# Tuning a minibinder against an RTX toxin-activating acyltransferase

The target is a lysine-acyltransferase from Gammaproteobacteria, an enzyme that activates RTX toxins by attaching fatty acyl chains. The sequence used here may be a single domain of it.

Target sequence: MNTIRVVCPSCFPDKDWSESEVLGSMVWLWHHDTLRQDATLPEIIGFLMPPIKLRQFILFYDSDRPIGYISWANFNATAESLYKKSHFNLLDNEQYWNCGDRTWIIDYFAPFGDYKKILNLSREMFPRSVVRFLKHKELQSKERTVFLYRGIDVSRAEMHSWDQKYPLGIE

The binding site spans helices, loops and the exposed edge of a strand. A 72-residue minibinder meets it mainly with two helices and a short strand of its own.

Starting binder: QEPLTLQERLIEKNYKLMLARGDVEPSSSSSSSLSVEYFDGSEEDDNKLALAHIEQFGGNVSQEEVDALRRR

Structure prediction before any mutation:
């Protein structure tokens, strides 16, 4: 049985970790997905370094092999409105990654197919969290779905109360 | 005409891959819409959520794994 190891400085603030090793592992994961291989170095750095510096990520290893990561932003209402309308360039400004209490998954990447395993572990590691994530079907259709999901200790009623406390504008 | 952002390019590329695999149907119209879905942790919901993440963030997952997540 392989043991899943994690690097999550927000969960384990006293455990040593390295920004460059985390970045290296995340870029190594990108290398295994042909859809991400045309990204330029500035794009890679701009997408990965803000959550790394803010400690807003979980990196998962199967022994010494990276298998995937999750990164998130904590939006205020203004940033959320921009992001849900697919104005993704807001993330070019590092300040928008942590400006409020509305947590959104920004990247959730597991090129070897461990998505369900990583989902289950993340819900256990953040058992009292409620998060949103944005899904597009096709860029031109602008058909989008916001998913809300929760850590294992959050009830369905608590999730809906959180949603009402931080209402997603419909505009 | 502005260049696509990284995220827009990923959305477009992943959609094309899934179309080629037969995993999604072509979009027939362009209209702005936003829906909200709530997941409560059932196995069906977890599978649907995992599929949604694959569709948004990574399409280089085997067809066998995608099919297994869709069965219910």
């Amino acid at each position: 049985m392989n043991t899943i190891r994690v690097v999550c400085p927000s969960c384990f603030p006293d455990k040593d970790w390295s920004e460059s090793e985390v970045l290296g592992s995340m870029v190594w994961l990108w290398h295994h997905d042909t859809l991400r291989q045309d990204a330029t170095l500035p794009e890679i750095i701009g997408f990965l370094m803000p959550p790394i510096k803010l400690r807003q990520f979980i990196l998962f290893y199967d022994s010494d092999r990276p298998i995937g990561y999750i990164s998130w932003a904590n939006f205020n209402a203004t940033a959320e409105s921009l992001y849900k309308k697919s104005h993704f360039n807001l993330l070019d400004n590092e300040q928008y990654w942590n400006c409020g209490d509305r947590t959104w998954i920004i990247d959730y990447f597991a090129p070897f197919g461990d998505y369900k395993k990583i989902l289950n572990l993340s819900r256990e590691m953040f058992p009292r969290s409620v998060v949103r994530f944005l899904k597009h079907k096709e860029l031109q259709s602008k058909e989008r779905t916001v998913f809300l999901y929760r850590g294992i200790d959050v009830s369905r009623a608590e999730m809906h109360s959180w949603d009402q406390k931080y209402p997603l504008g419909i505009e | 005409q502005e260049p696509l952002t990284l995220q827009e390019r990923l959305i477009e590329k992943n959609y094309k891959l899934m179309l080629a695999r037969g995993d999604v149907e072509p979009s027939s119209s362009s209209s702005s819409s936003l829906s909200v879905e709530y997941f409560d942790g059932s196995e069906e919901d977890d599978n649907k959520l995992a599929l949604a993440h694959i569709e948004q963030f990574g399409g280089n997952v085997s067809q066998e794994e995608v099919d297994a997540l869709r069965r219910r």

Every structure and binding effect described here is computed, not measured. Each trial mutates the binder and compares the result with the working design, the best one so far.

## 1. What do E8→R and Y38→K do?

Prediction: The variant is a poorer predicted binder.

In the starting design, E8 in the first helix rests against target F88 and L139. Y38, just past the binder's strand, lies on target L148, M159, H160 and D163, and hydrogen-bonds to D163. Losing that ring may be costly, but the variant's position on the target is too uncertain to describe new contacts. Neither mutation is kept.

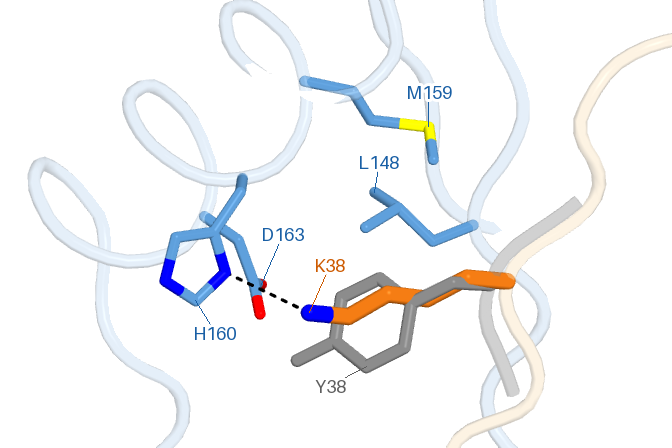
Y38→K near target L148, M159, H160 and D163, with the old side chain gray, the new one orange and target residues blue. In every panel, a dashed line is a polar contact in that particular model; the text counts only contacts that most of the models share.

## 2. How do E37→Q and F39→V fare?

Prediction: Computed binding stays about level.

In the binder's strand, Q37 keeps glutamate's backbone hydrogen bonds to target V146 and L148, though it stops packing against T145. In the following loop, V39 trades target F147 for Y149 and still bonds to the L148 backbone. Strand pairing uses main-chain atoms, which probably explains the tolerance. The working design stands.

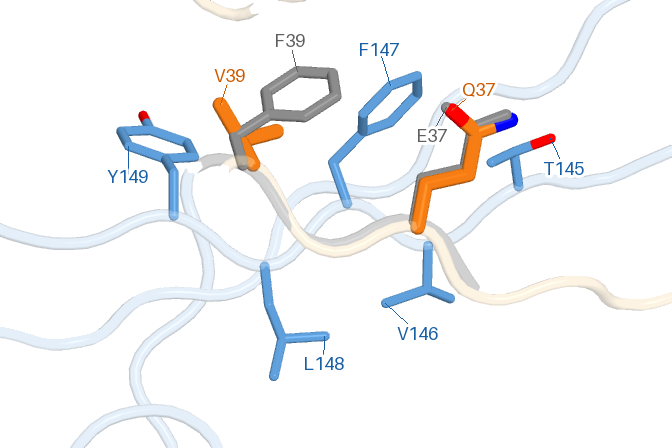
E37→Q and F39→V beside target T145 through Y149.

## 3. What comes of L4→Y and N47→A?

Prediction: The pair is predicted to be harmless, with no gain.

Near the binder's N-terminus, Y4 keeps leucine's contact with target L139, reaches H87 and hydrogen-bonds to Q140. In the second helix, A47 gives up asparagine's hydrogen bond to target K116. The effects may cancel, or both may be small. Neither mutation is adopted.

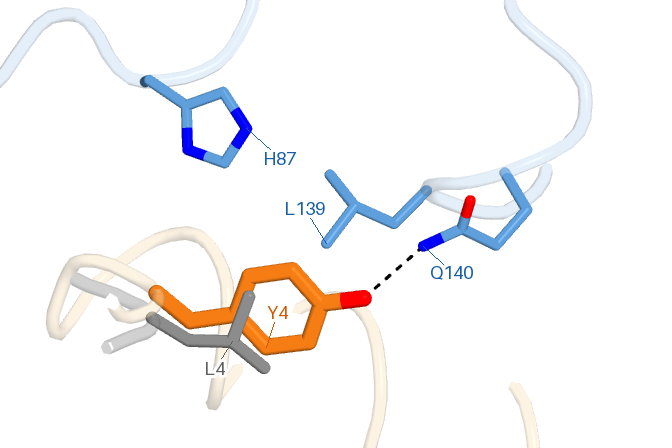
L4→Y with target H87, L139 and Q140.

## 4. What happens with F39→D and H53→F?

Prediction: This variant is a better predicted binder.

Where F39 lay against target F147, D39 forms a salt bridge with R123, contacts Y149 and hydrogen-bonds with R150. In the second helix, H53 sat among target Y108, Y115, F133 and Y149. Phenylalanine loses the hydrogen bond to Y149 but keeps those neighbors and adds I105.

An acid plausibly suits the arginines, and a nonpolar ring the aromatic pocket, though the credit cannot be divided. Both mutations enter the working design.

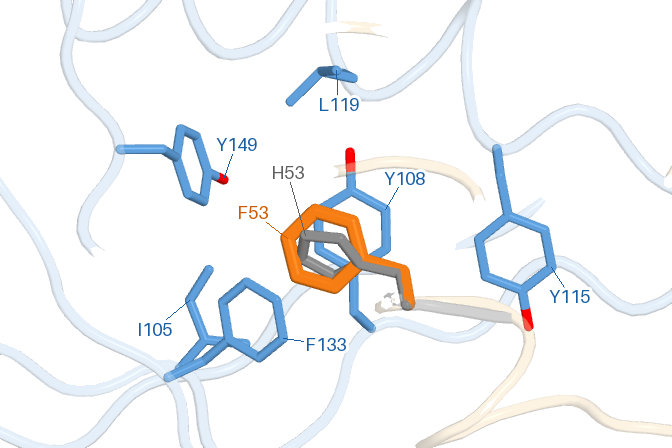
H53→F among target I105, Y108, Y115, L119, F133 and Y149.

## 5. Where do Q7→L and S27→Y lead?

Prediction: Computed binding hardly moves.

In the first helix, Q7 touches target F47 and F88, while leucine reaches only F88, so a greasier side chain brings no extra packing there. In a binder loop, Y27 leans on target S141 and E143 instead of serine's partner, E138. Both mutations are set aside.

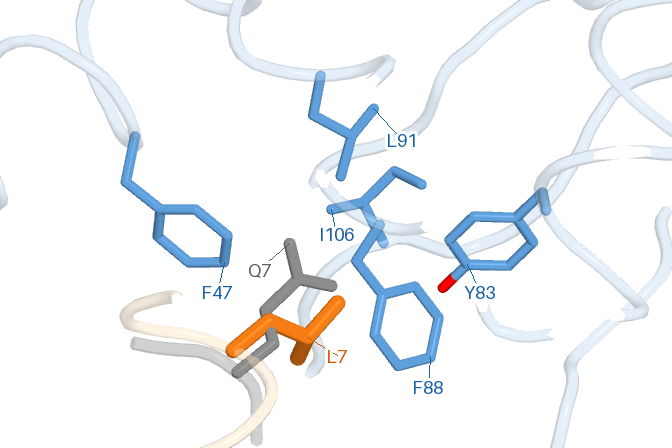
Q7→L near target F47, Y83, F88, L91 and I106.

## 6. What is the effect of D39→I and F57→N?

Prediction: The variant is neither a better nor a poorer predicted binder.

I39 drops the salt bridge to target R123 but packs against F147 and Y149 and bonds to the L148 backbone. Late in the second helix, F57 covers target I105 through Y108. Asparagine retains only Y108 from that stretch, along with the backbone bond to target R36. The contacts do not explain why this loss is tolerated. The working design keeps D39 and F57.

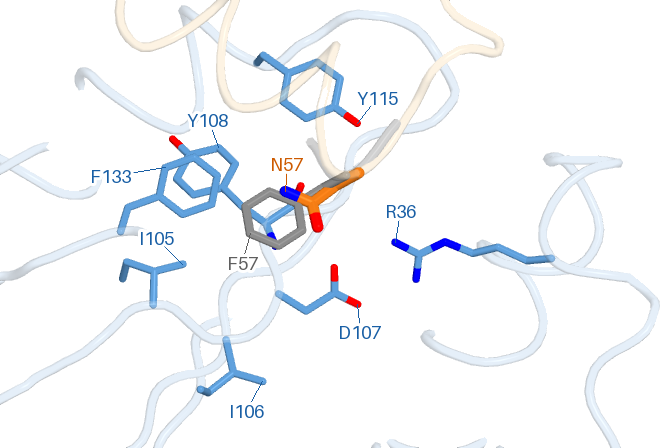
F57→N with target R36, I105 through Y108, Y115 and F133.

## 7. How does the design respond to S32→D and D39→S?

Prediction: Computed binding is essentially unchanged.

Just before the binder's strand, D32 turns serine's hydrogen bond with target R144 into a salt bridge. S39 loses the bridge to target R123 but makes backbone bonds to L148 and R150. Binder D40 also loses its bridge to target R156. Position 39 looks permissive, perhaps because its backbone does much of the work. Nothing is carried forward.

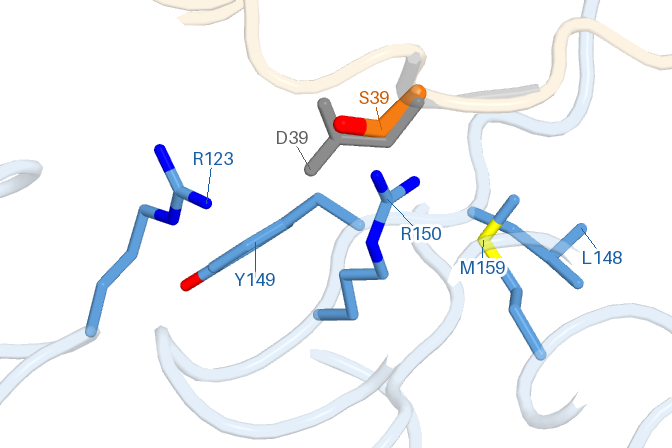
D39→S near target R123, L148, Y149, R150 and M159.

## 8. What do Y38→M and A50→Y bring?

Prediction: Computed binding goes down.

M38 touches the same target residues as tyrosine but cannot supply its hydrogen bond to D163. In the second helix, A50 touched target K116, and the much larger Y50 also reaches Y115, L119 and N120. Meanwhile, binder E43 loses its salt bridge to K116.

This trial and trial 1 both remove Y38, which suggests it matters, although added bulk at position 50 could also be responsible. Both mutations are dropped.

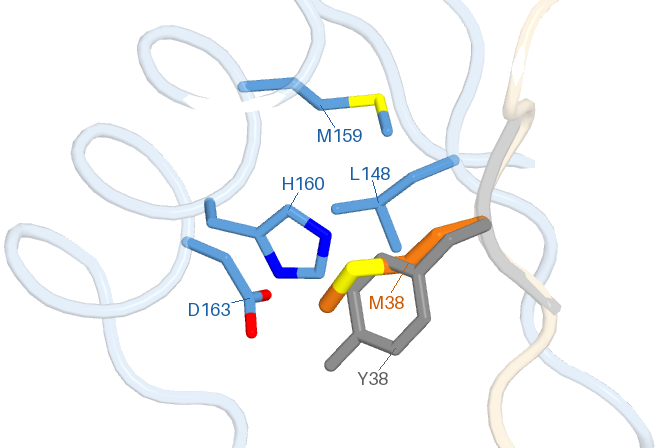
Y38→M against target L148, M159, H160 and D163.

## 9. What follows from F53→L and G59→A?

Prediction: Together they are predicted to be helpful.

L53 stays against target Y108, Y115 and F133 while letting go of I105 and Y149. In the loop after the second helix, position 59 has no lasting target contact as either glycine or alanine. Elsewhere, binder D40 settles against target R156, and binder N60 hydrogen-bonds to target D33.

Leucine may fit the pocket more comfortably, or alanine may stiffen the loop. Both join the working design.

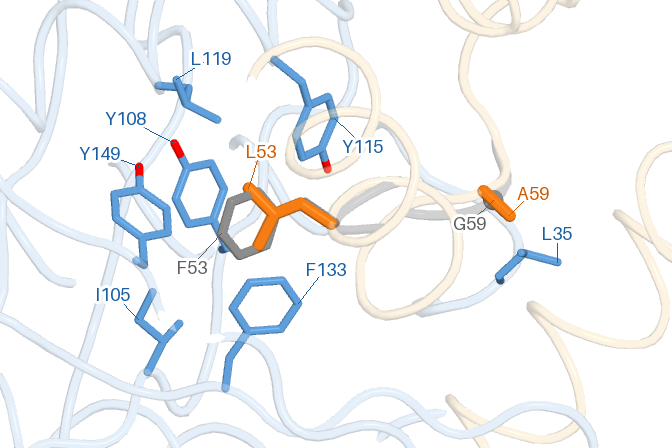
F53→L and G59→A with target L35, I105, Y108, Y115, L119, F133 and Y149.

## 10. How do D46→E and L49→Q turn out?

Prediction: They leave computed binding about where it was.

Both sit in the second helix. E46 preserves aspartate's salt bridge to target R123 but leaves L119. Q49 exchanges leucine's packing on target L119, F133 and F147 for hydrogen bonds to R123, L148 and Y149. These polar partners may compensate for the lost hydrophobic contact. The working design is unchanged.

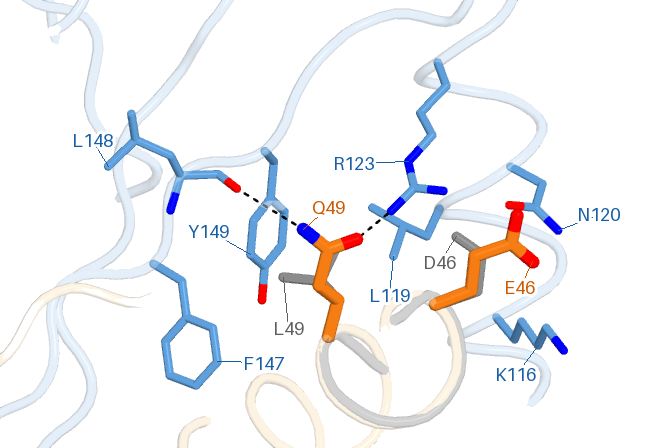
D46→E and L49→Q near target K116, L119, N120, R123 and F147 through Y149.

## 11. What happens with D40→M and F57→L?

Prediction: The variant is a much poorer predicted binder.

In the loop before the second helix, M40 keeps the backbone bonds to target R150 and R156 but loses the salt bridge to R156. L57 holds target D107 and Y108 but no longer reaches I105 or I106. Binder L49 and A52 also come off target F133.

Similar losses were tolerated in trials 6 and 7, so their combination, or the presence of L53 and A59, may matter. Neither mutation stays.

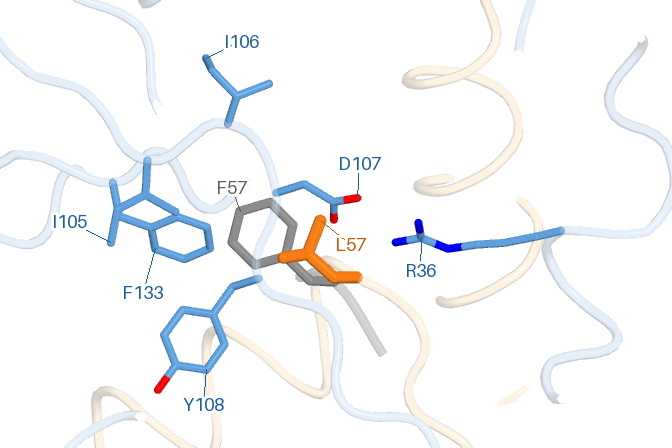
F57→L with target R36, I105 through Y108 and F133.

## 12. What do L53→M and F57→N do together?

Prediction: Computed binding falls sharply.

M53 keeps leucine's target neighbors, Y108, Y115 and F133. N57 hydrogen-bonds to the target's Y108 backbone but gives up I105 through D107. Binder N60 loses target D33 and L35.

The same F57→N mutation was tolerated in trial 6, when position 53 was phenylalanine. Perhaps this region needs a ring at one of the two positions, though the designs also differ elsewhere. L53 and F57 remain.

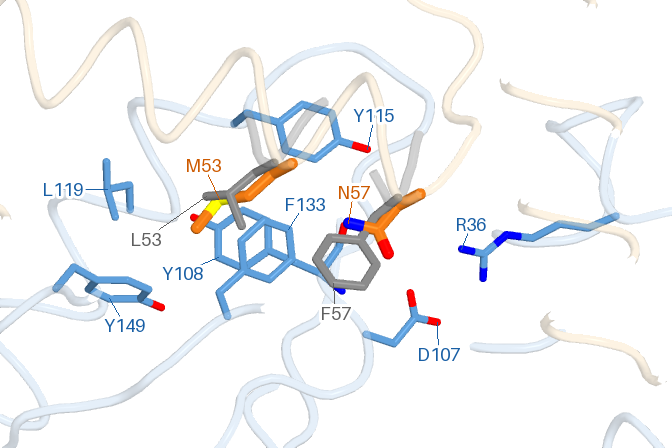
L53→M and F57→N near target R36, D107, Y108, Y115, L119, F133 and Y149.

## 13. What comes of L6→G and A52→E?

Prediction: The pair is predicted to be very harmful.

L6 sits against target W30, E43 and F47, whereas glycine only grazes E43 and L91 and may also loosen the first helix. In the second helix, A52 fits against target F133 and F147. Glutamate instead forms a salt bridge with target K135. That bridge apparently cannot make up for the hydrophobic packing lost across the two sites. Both mutations are discarded.

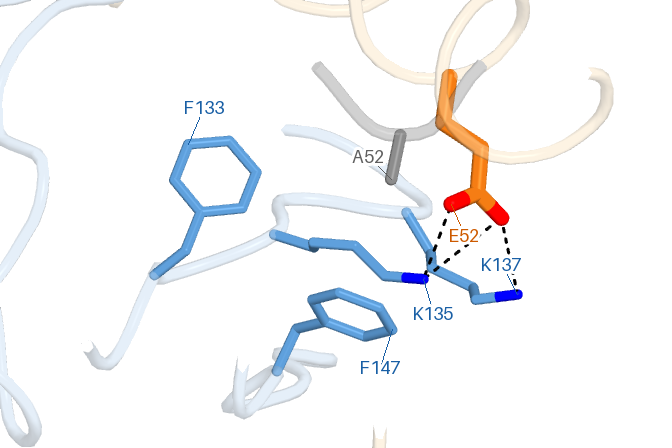
A52→E beside target F133, K135, K137 and F147.

## 14. How do R9→V and L53→W fare?

Prediction: Computed binding drops a long way.

In the first helix, R9 forms salt bridges with target D38 and E43, while valine makes no consistent contact. W53 keeps leucine's partners and adds target I105, but binder A50 comes away from target K116. Lost charge pairing, an oversized ring or both could be responsible. The working design keeps R9 and L53.

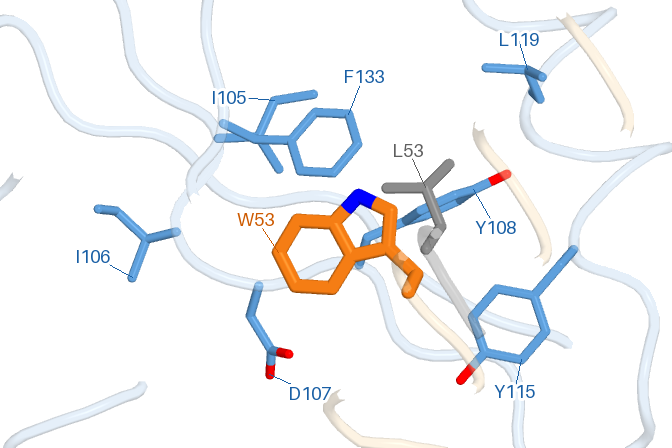
L53→W among target I105 through Y108, Y115, L119 and F133.

## 15. What is the effect of I11→V and E25→S?

Prediction: There is no clear change in computed binding.

In the first helix, the shorter V11 keeps target H136 and L139 but loses F88. In a loop, S25 merely brushes target K137, to which E25 made a backbone hydrogen bond. These lost contacts seem dispensable, and neither mutation is kept.

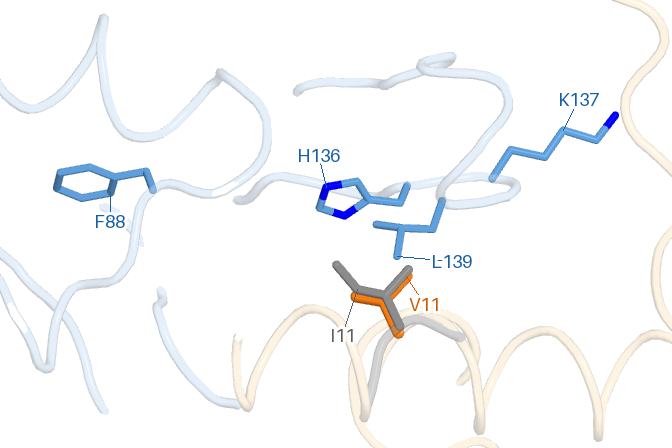
I11→V with target F88, H136, K137 and L139.

## The best design

The best design comes from trial 9 and differs from the start by F39→D, H53→L and G59→A. It is a far better predicted binder, and its interface is modelled with confidence.

Final binder: QEPLTLQERLIEKNYKLMLARGDVEPSSSSSSSLSVEYDDGSEEDDNKLALALIEQFGANVSQEEVDALRRR

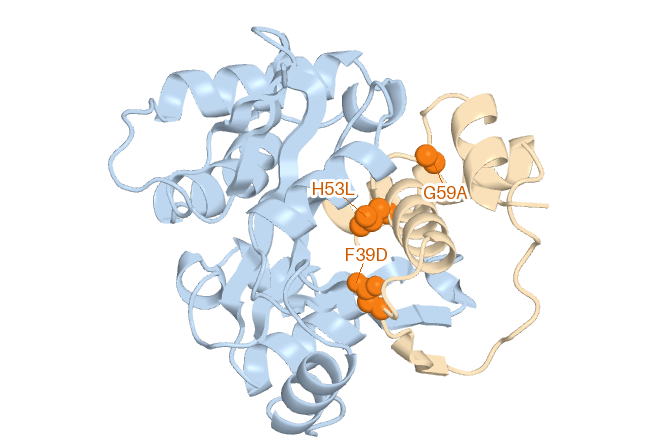
The final complex, with the target pale blue, the binder pale orange and side chains that differ from the start shown as orange spheres.

## What this target wants

Mutations came in pairs, so preferences at single positions are inferences. The predictions favor a hydrophobic second helix, with leucine at binder position 53 against target Y108, Y115 and F133, and F57 covering target I105 through Y108. Small side chains at 50 and 52 accompany the best results, as does alanine at 59.

On the first helix, they favor hydrophobic L6 against target W30 and F47, and positively charged R9 facing target D38 and E43. The binder's strand pairs through its backbone with target R144 through L148, followed by aromatic Y38 bonding to target D163. Acids at 39 and 40 complement the target's arginines, although 39 also accepts serine and hydrophobic residues.

The predictions argue against replacing Y38, stripping L6 or R9, putting a charge at 52 or tryptophan at 53, and shrinking F57 when 53 has no ring. Added contacts alone do not guarantee better computed binding.